Mutating a minibinder against an actinomycete oxygenase domain

The starting design was a 72-residue minibinder with two helices, a serine-rich loop between them and an acidic tail ending in aromatic residues. It sat against an Actinomycetota protein annotated as containing an ER-bound oxygenase mpaB/mpaB'/rubber oxygenase catalytic domain. No binder described here was made or assayed, and all structures and binding effects are predictions.

Target: MVAFKTRKQWTEHFEPAEDYGFFGPDSVTWKVWTYPTSLILGFVRSVTIEHLDPNLTAAVVQSGGVKYRPHTRYSRTIRYFAMMVVGATEPTARAADVLVKVHSKAIGDDPVTGSTYDANRPSSQLWIHMTAWHSILYCYEKFGPGRLPAHEEERYWAECARSAELQTIDPEAVPRTRAEVAAYFAEWRPHLAASEACQDMVDFILPLGVALPPTLGRVRRTAMAPVRWVLSKGVISTYPKYVRQMFNLRQGPVMDAVARVLNKLFHAVTARSLNLQFQMLYLLTPAAAPVIGPALLGIPAKNPVTMTPREAQAAYGFDIPAEAHHDIRARQHARVFERNEKPSDEGLVESQQHIGSMDPYESARVG

Starting binder: SKKALSKEINRLLEKILDVMDKSGGFFSSSSSSSSSSSSSSSGEDFRRFIDLLFELFLLELALDDDDDFWFS

A model of the two together, with the target as the first chain:
Amino acid sequence: MVAFKTRKQWTEHFEPAEDYGFFGPDSVTWKVWTYPTSLILGFVRSVTIEHLDPNLTAAVVQSGGVKYRPHTRYSRTIRYFAMMVVGATEPTARAADVLVKVHSKAIGDDPVTGSTYDANRPSSQLWIHMTAWHSILYCYEKFGPGRLPAHEEERYWAECARSAELQTIDPEAVPRTRAEVAAYFAEWRPHLAASEACQDMVDFILPLGVALPPTLGRVRRTAMAPVRWVLSKGVISTYPKYVRQMFNLRQGPVMDAVARVLNKLFHAVTARSLNLQFQMLYLLTPAAAPVIGPALLGIPAKNPVTMTPREAQAAYGFDIPAEAHHDIRARQHARVFERNEKPSDEGLVESQQHIGSMDPYESARVG
Amino acid sequence: SKKALSKEINRLLEKILDVMDKSGGFFSSSSSSSSSSSSSSSGEDFRRFIDLLFELFLLELALDDDDDFWFS
């Protein structure tokens, strides 16, 4: 729990961003992604559904001796998503460049499926991207202000496609309309697989226990139990029935209606209280607070400009991931599958300082 | 129609938030709102709150759609 502050005290708590990133404060992306449904439900929905891609779960499980740290993994994922949408251009483009190098180490055979996995695979990168942008807008519609006007939704999907320039995603593959997004998810449906690793992640994330810092006292954990229950039932109510079956979840139409009523109220109340928004932000993902806070407060950037991810990549001297990944993946493929060697960790050492803090609980002390 | 139900759901939500604000001041200083003369009829406010919640629940139950994942 963080101390209540006035708007002035919150504004003084944060450093202004260097610029307005890729979209800026007047964008539909900032409006939707900074609404409380995004942080509280949208990210949870996104992360759970993304693990239905067997390539992704193989990359998480098989790629190395990294200890399973679901709280740290969740926090890093959310910080990156926050950077993508409201972060300044240079640190975001740098983080995206570093992630291609980090992902290059997640390549190998998956003995469970008999196929290979590769974290930089364009189709899996697009799946992660689309589950995020869809889950955010879907939760905004269901528990927030409702459906966007048609023109604004068109811009939302255009901005989604623009942000895909940060990833190894083929620009021509990105859906750009509600109908194309629906077709994309329908096309993916037969390829989804619920693994044991997927189920473990769902069981751990959905109670929102993984989102709570381990230093939170027993009294505060107990007090959060009703809220966690309401939020968990809200997330489940957003899953199609076939996804609930894949996750071994049981929730019917009556509980869905209860969950929707309670979640609409919870998020409407939270959206009207700056301090409740910061309570949820620091509770759920304190590592993203320095990125989200300035946008949430409307703090003017030091340089009030935007650029596209391509413009940022050119200006700051980063590769274009949609082009660069081919060589990176080919070299790792040769090492792993042709020479039976471990993936090279080239570039990872030099990139560690750009990844940011790996201990989100130090950030929680700042609140 | 689904559109009409969604509109009514949003209208009821606004009424519920208004009742909550009058009863507890949850939204003080975050928006400019004028409170008309408040009465000491808290039992009536609670009953109205519960009635509005139940009506909202019935509309949400009627609106349930399994294919919302696709924006159908």

Both binder helices lay along the target helix running from Pro253 to Arg272. The first offered Ile9, Leu13, Ile16 and Leu17, and the second Leu56, Phe57, Glu60 and Leu61. In the tail, Phe69, Trp70 and Phe71 reached a separate target patch around His134, Trp157 and Phe185. Each trial mutated the best design so far, called the parent.

In trial 1, given Ile9Tyr and Asp64Phe, predicted binding dropped. Tyr9, in the first helix, kept isoleucine's contact with target Lys264. In the tail, Phe64 removed a like-charge pairing with target Asp256 and lay against Arg260, but binder Leu61 lost target Pro253 and Val254. That lost packing may have outweighed any electrostatic relief.

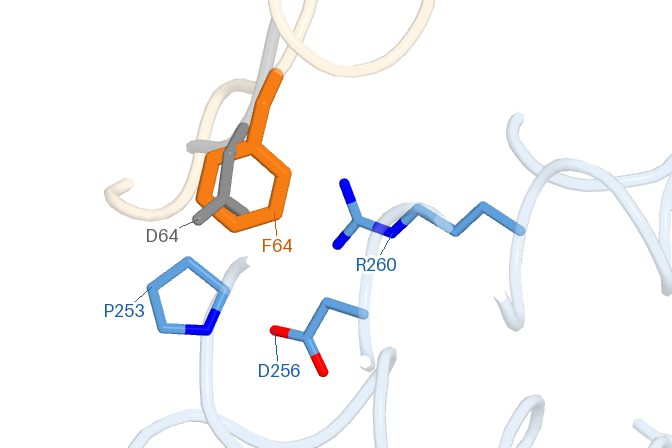
Asp64Phe near target Pro253, Asp256 and Arg260, with the old side chain gray, the new one orange and target residues blue. Throughout, dashed lines are the polar contacts of just the one model drawn; the description keeps to bonds found in a majority of the models.

The Glu60Lys and Leu61Ile variant of trial 2 was predicted to engage the target less strongly than the parent did. It could not be placed reliably on the target. Glu60 had formed a salt bridge with target Lys264 and lain against Arg260, so lysine would probably be repelled there, although the altered branching at position 61 may also have mattered.

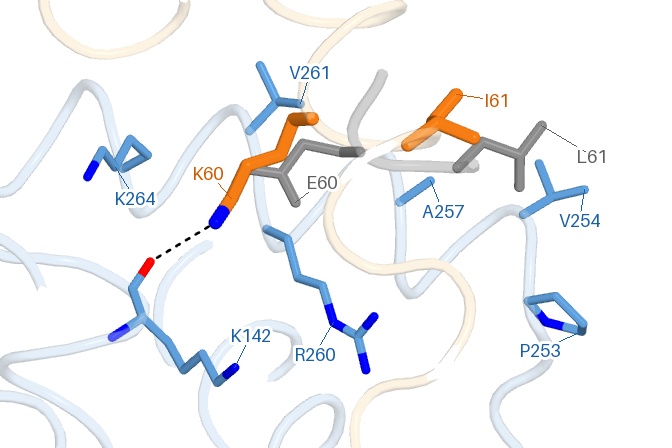
Glu60Lys and Leu61Ile with target Val254, Ala257, Arg260 and Lys264.

With Leu56Ala and Trp70Tyr in trial 3, predicted affinity improved over the parent, and both mutations were kept. Ala56 still touched target Val261, as leucine had. Trp70 had rested on target Phe185; in a shifted pose, Tyr70 packed against His134, Trp157, Arg178 and Val181 and hydrogen-bonded to Glu153, Trp157 and Arg178. A smaller ring with a hydroxyl plausibly suited this partly polar site, though neither mutation was tried alone.

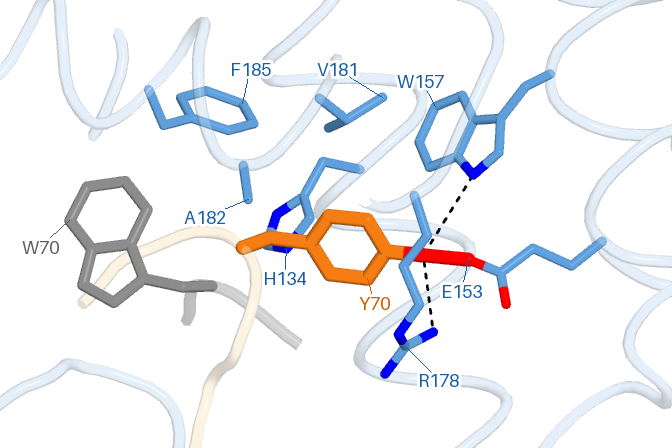
Trp70Tyr among target His134, Glu153, Trp157, Arg178 and Phe185.

When trial 4 introduced Leu61Lys and Tyr70Leu, the prediction was looser binding. Lys61 retained target Val254 but lost Pro253 and Ala257, nonpolar partners better matched to leucine. Leu70 lay against target His134, Phe185 and Pro240 and made none of tyrosine's hydrogen bonds. Either loss could have been responsible.

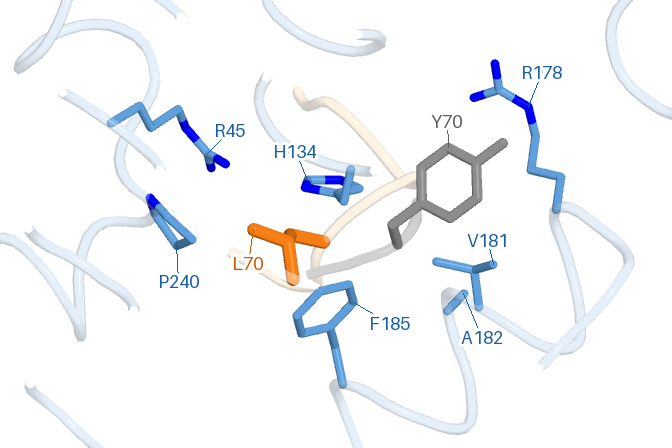
Tyr70Leu with target His134, Arg178, Phe185 and Pro240.

Given Glu60Leu alone, in trial 5, predicted binding fell sharply. No dependable binding pose emerged. Leucine could in principle have covered target Ala257 and Val261, but it could not pair with Lys264, which suggested that the carboxylate helped anchor the second helix.

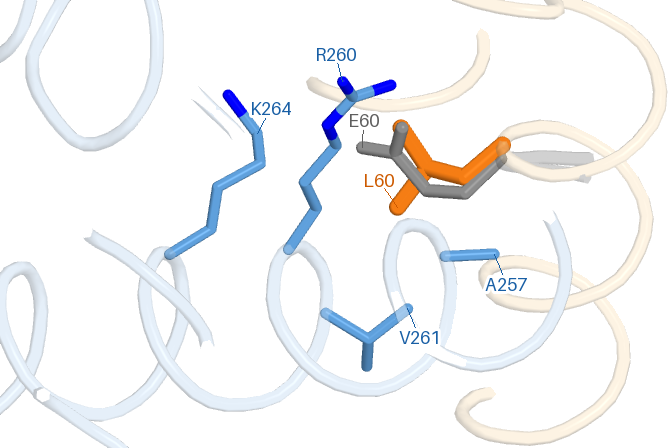
Glu60Leu beside target Ala257, Arg260, Val261 and Lys264.

The Phe57Ile and Phe69Arg variant of trial 6 was predicted to engage the target more strongly than the parent did, and it became the new parent. Phe57 had covered target Val254, Ala257 and Val258, whereas Ile57 covered Ala257, Val258 and Val261. Arg69 only grazed target Ala182, where phenylalanine had packed against both it and Arg178. The compact isoleucine may have fitted these small aliphatic residues better, but the two effects were not separated.

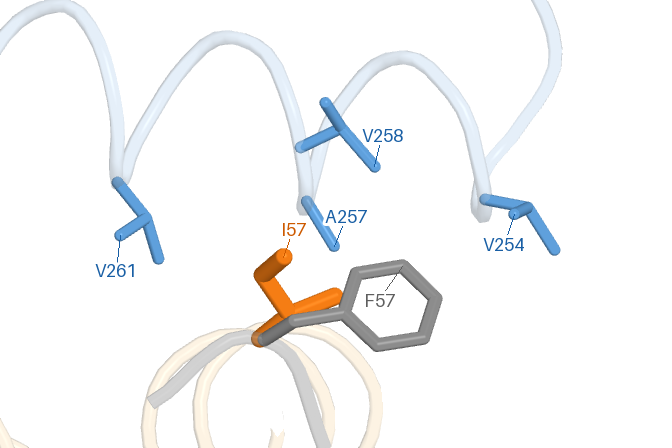
Phe57Ile against target Val254, Ala257, Val258 and Val261.

With Ile16Trp and Glu60Trp in trial 7, predicted affinity diminished greatly. The model gave no trustworthy arrangement of the complex. Ile16 had rested on target Leu265, where a bulky indole might not fit, and the salt bridge from position 60 to target Lys264 was again impossible.

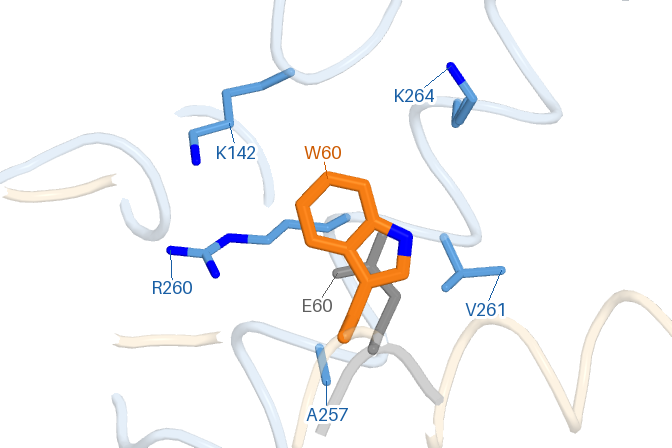
Glu60Trp with target Ala257, Arg260, Val261 and Lys264.

When trial 8 introduced Ser36Glu and Ser39Gly, the prediction was tighter binding, and both were carried forward. Neither position, in the long connecting loop, held a lasting contact with the target before or after. Elsewhere, binder Arg69 gained a salt bridge with target Glu141 and packing against Arg147, while binder Asp64 approached the like-charged target Asp256. Any benefit was presumably indirect.

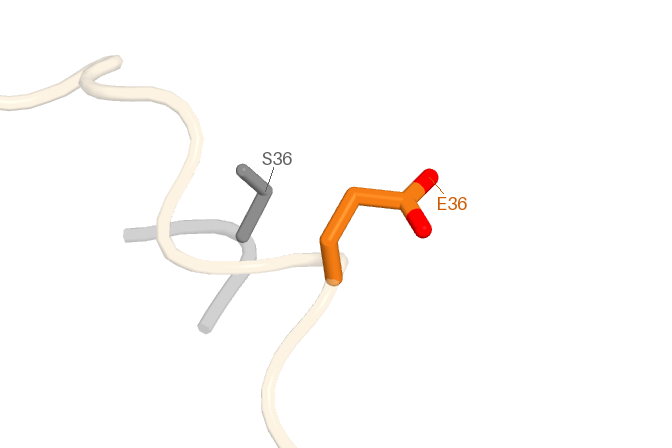
Ser36Glu, with the old binder laid onto the new pose and no target residue near enough to draw.

In trial 9, given Asp64Gln and Asp68Phe, predicted binding dropped. Gln64 escaped the repulsion from target Asp256 but only brushed Arg260. Asp68 had formed a salt bridge with target Arg45, hydrogen-bonded to His134 and touched Tyr138. Phe68 packed against target His134, Tyr138, Trp157 and Arg178 and made a backbone hydrogen bond to His134, but the salt bridge disappeared, as did that between binder Arg69 and target Glu141. Added packing apparently did not repay the lost charge pairs.

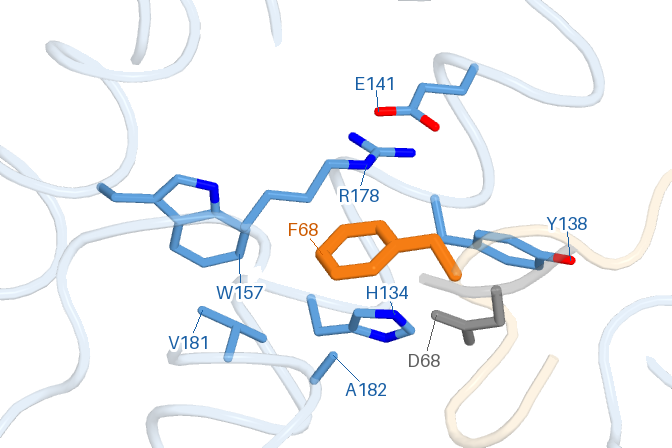
Asp68Phe among target His134, Tyr138, Trp157 and Arg178.

The Leu53Ile and Ile57Leu variant of trial 10 was predicted to engage the target far less strongly than the parent did. Position 53, in the second helix, only skimmed target Val261 and Leu265 with either side chain. Leu57 kept target Val258 and Val261 but lost Ala257, and binder Arg69 slipped off target Arg178. These modest changes did not readily explain so large a decline.

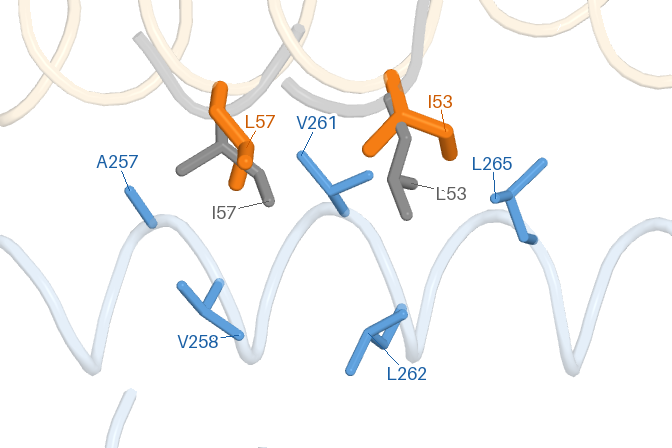
Ile57Leu and Leu53Ile facing target Ala257, Val258, Val261 and Leu265.

With Ile57Gln and Phe71Val in trial 11, predicted affinity diminished greatly. The binder's placement became uncertain. Glutamine brought a polar amide to a position that had faced nonpolar residues, and valine was probably too short to replace Phe71, which in the parent reached target Ile49, Trp127, His134 and Phe185.

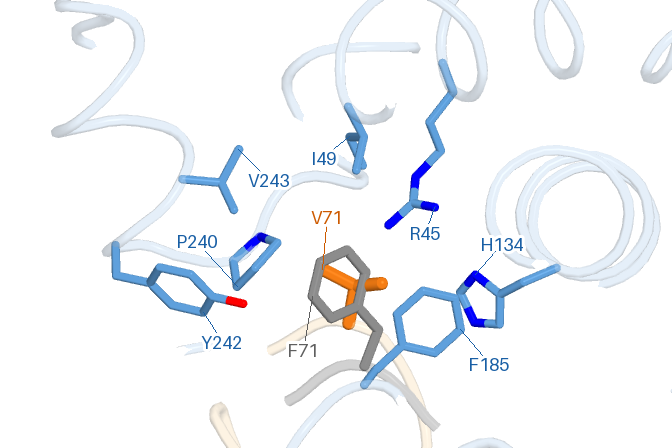
Phe71Val with target Ile49, His134, Phe185 and Pro240.

When trial 12 introduced Ile57Leu and Arg69Lys, the prediction was much looser binding. This time Leu57 kept target Ala257 and Val258 but lost Val261. Arg69 had bridged to target Glu141 and Glu153 while lying against Arg147 and Arg178; Lys69 merely grazed Ala182, so positive charge alone seemed insufficient to hold those contacts. Ile57Leu had now accompanied two large declines, which made it suspect without isolating it.

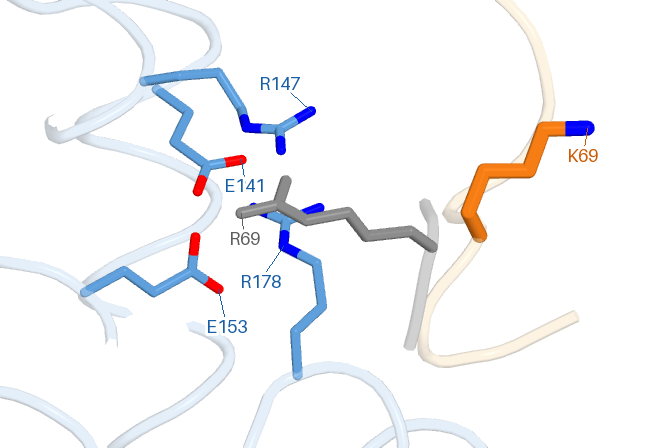
Arg69Lys near target Glu141, Arg147, Glu153 and Arg178.

In trial 13, given Ala56Ser and Arg69Tyr, predicted binding dropped. Ser56 still touched target Val261, but set a hydroxyl by a nonpolar surface. Tyr69 packed against target Arg178 and Ala182, much as the earlier phenylalanine had, and gave up the salt bridges to Glu141 and Glu153. Either change might have been costly.

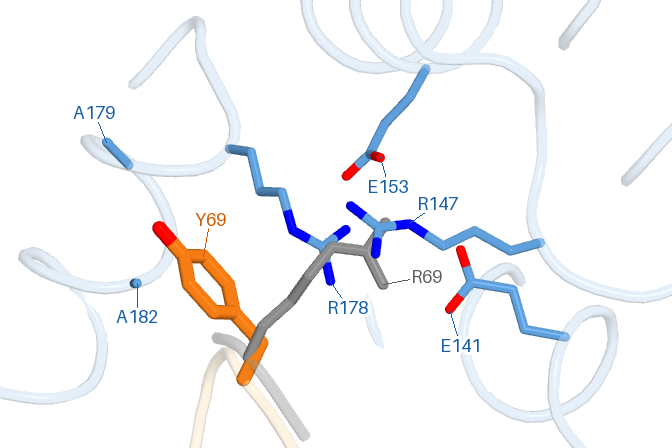
Arg69Tyr with target Glu141, Glu153, Arg178 and Ala182.

The Asp65Glu and Phe71Tyr variant of trial 14 was predicted to engage the target less strongly than the parent did. Despite keeping its charge, the longer Glu65 lost aspartate's salt bridge with target Lys142. Tyr71 retained target His134 and Phe185 but exchanged Ile49 and Trp127 for Pro240, and binder Asp68 lost its bonds to target Arg45 and His134.

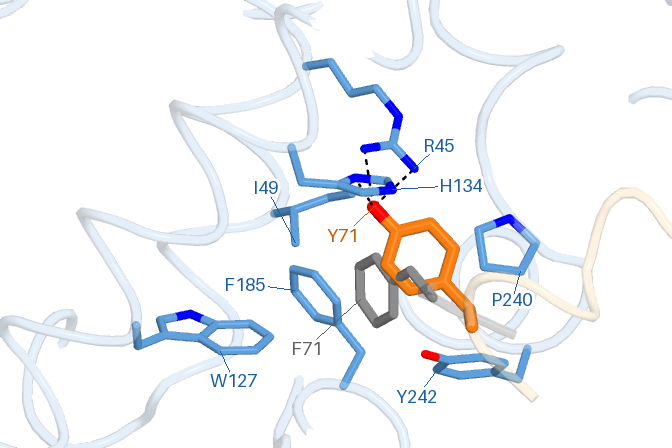
Phe71Tyr among target Ile49, Trp127, His134, Phe185 and Pro240.

With Phe27Leu and Phe71Tyr in trial 15, predicted affinity diminished. Phe27, in the connecting loop, had lain against target Val269 and Arg272, and the smaller leucine held neither. Tyr71 moved to target His134, Arg178 and Ala182, and binder Asp68 again lost the same bonds. The recurrence suggested that a hydroxyl was poorly accommodated near target Ile49 and Trp127, displacing the tail.

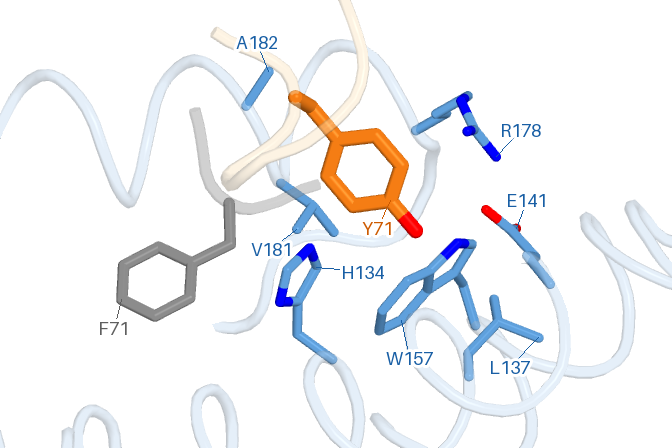
Phe71Tyr near target His134, Arg178 and Ala182, with the old binder laid onto the new pose.

When trial 16 introduced Ser6Arg, the prediction was tighter binding, and the mutation was kept. Ser6, in the first helix, had made no persistent target contact. Arg6 came near the like-charged target Lys142, and binder Phe26 left target Val269. These contacts did not explain the gain.

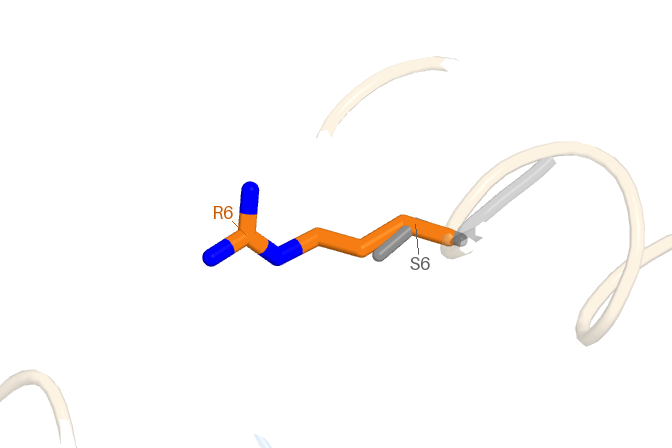
Ser6Arg, with no target residue near enough to draw.

In trial 17, given Ile16Leu and Glu60Gln, predicted binding dropped. Leu16 made only slight contact with target Leu265, on which isoleucine had packed. Gln60 kept target Ala257 and Val261 and added Arg260, but reduced the Lys264 salt bridge to a hydrogen bond. Unlike the other replacements for Glu60, it left a recognizable complex, perhaps because an amide could partly stand in for the carboxylate.

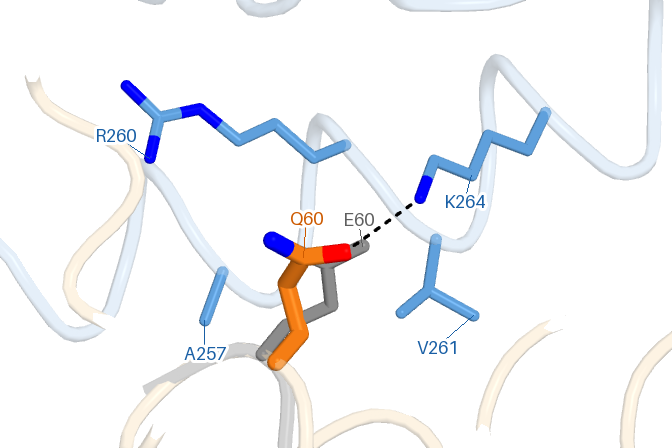
Glu60Gln beside target Ala257, Arg260, Val261 and Lys264.

The best design was therefore that of trial 16, carrying Ser6Arg, Ser36Glu, Ser39Gly, Leu56Ala, Phe57Ile, Phe69Arg and Trp70Tyr. Its interface was modelled with confidence, and its predicted binding was far better than that of the starting design.

Final binder: SKKALRKEINRLLEKILDVMDKSGGFFSSSSSSSSESSGSSSGEDFRRFIDLLFEAILLELALDDDDDRYFS

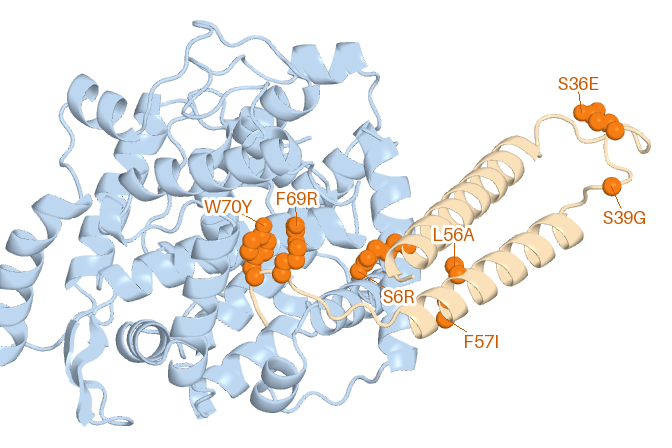
The whole final complex, with the target pale blue, the binder pale orange and side chains that differ from the start as orange spheres.

Along the target helix, the predictions favored aliphatic side chains: binder Leu13, Ile16 and Leu17 against target Leu265, and Ala56, Ile57 and Leu61 over the stretch from target Pro253 to Val261. The clearest preference was for glutamate at position 60, opposite target Lys264. In the tail, they favored Asp65 and Asp68 facing target Lys142 and Arg45, Arg69 reaching Glu141 and Glu153, a hydrogen-bonding Tyr70 by Glu153 and Trp157, and a nonpolar Phe71 against Ile49 and Trp127.

The change most clearly to be avoided was loss of the negative charge at position 60. On the weaker evidence of paired mutations, the predictions also disfavored leucine or glutamine at 57, lysine at 61 or 69, and tyrosine or valine at 71. Even conservative substitutions often accompanied weaker predicted binding, suggesting that this target needed the shape of each side chain matched as well as its charge.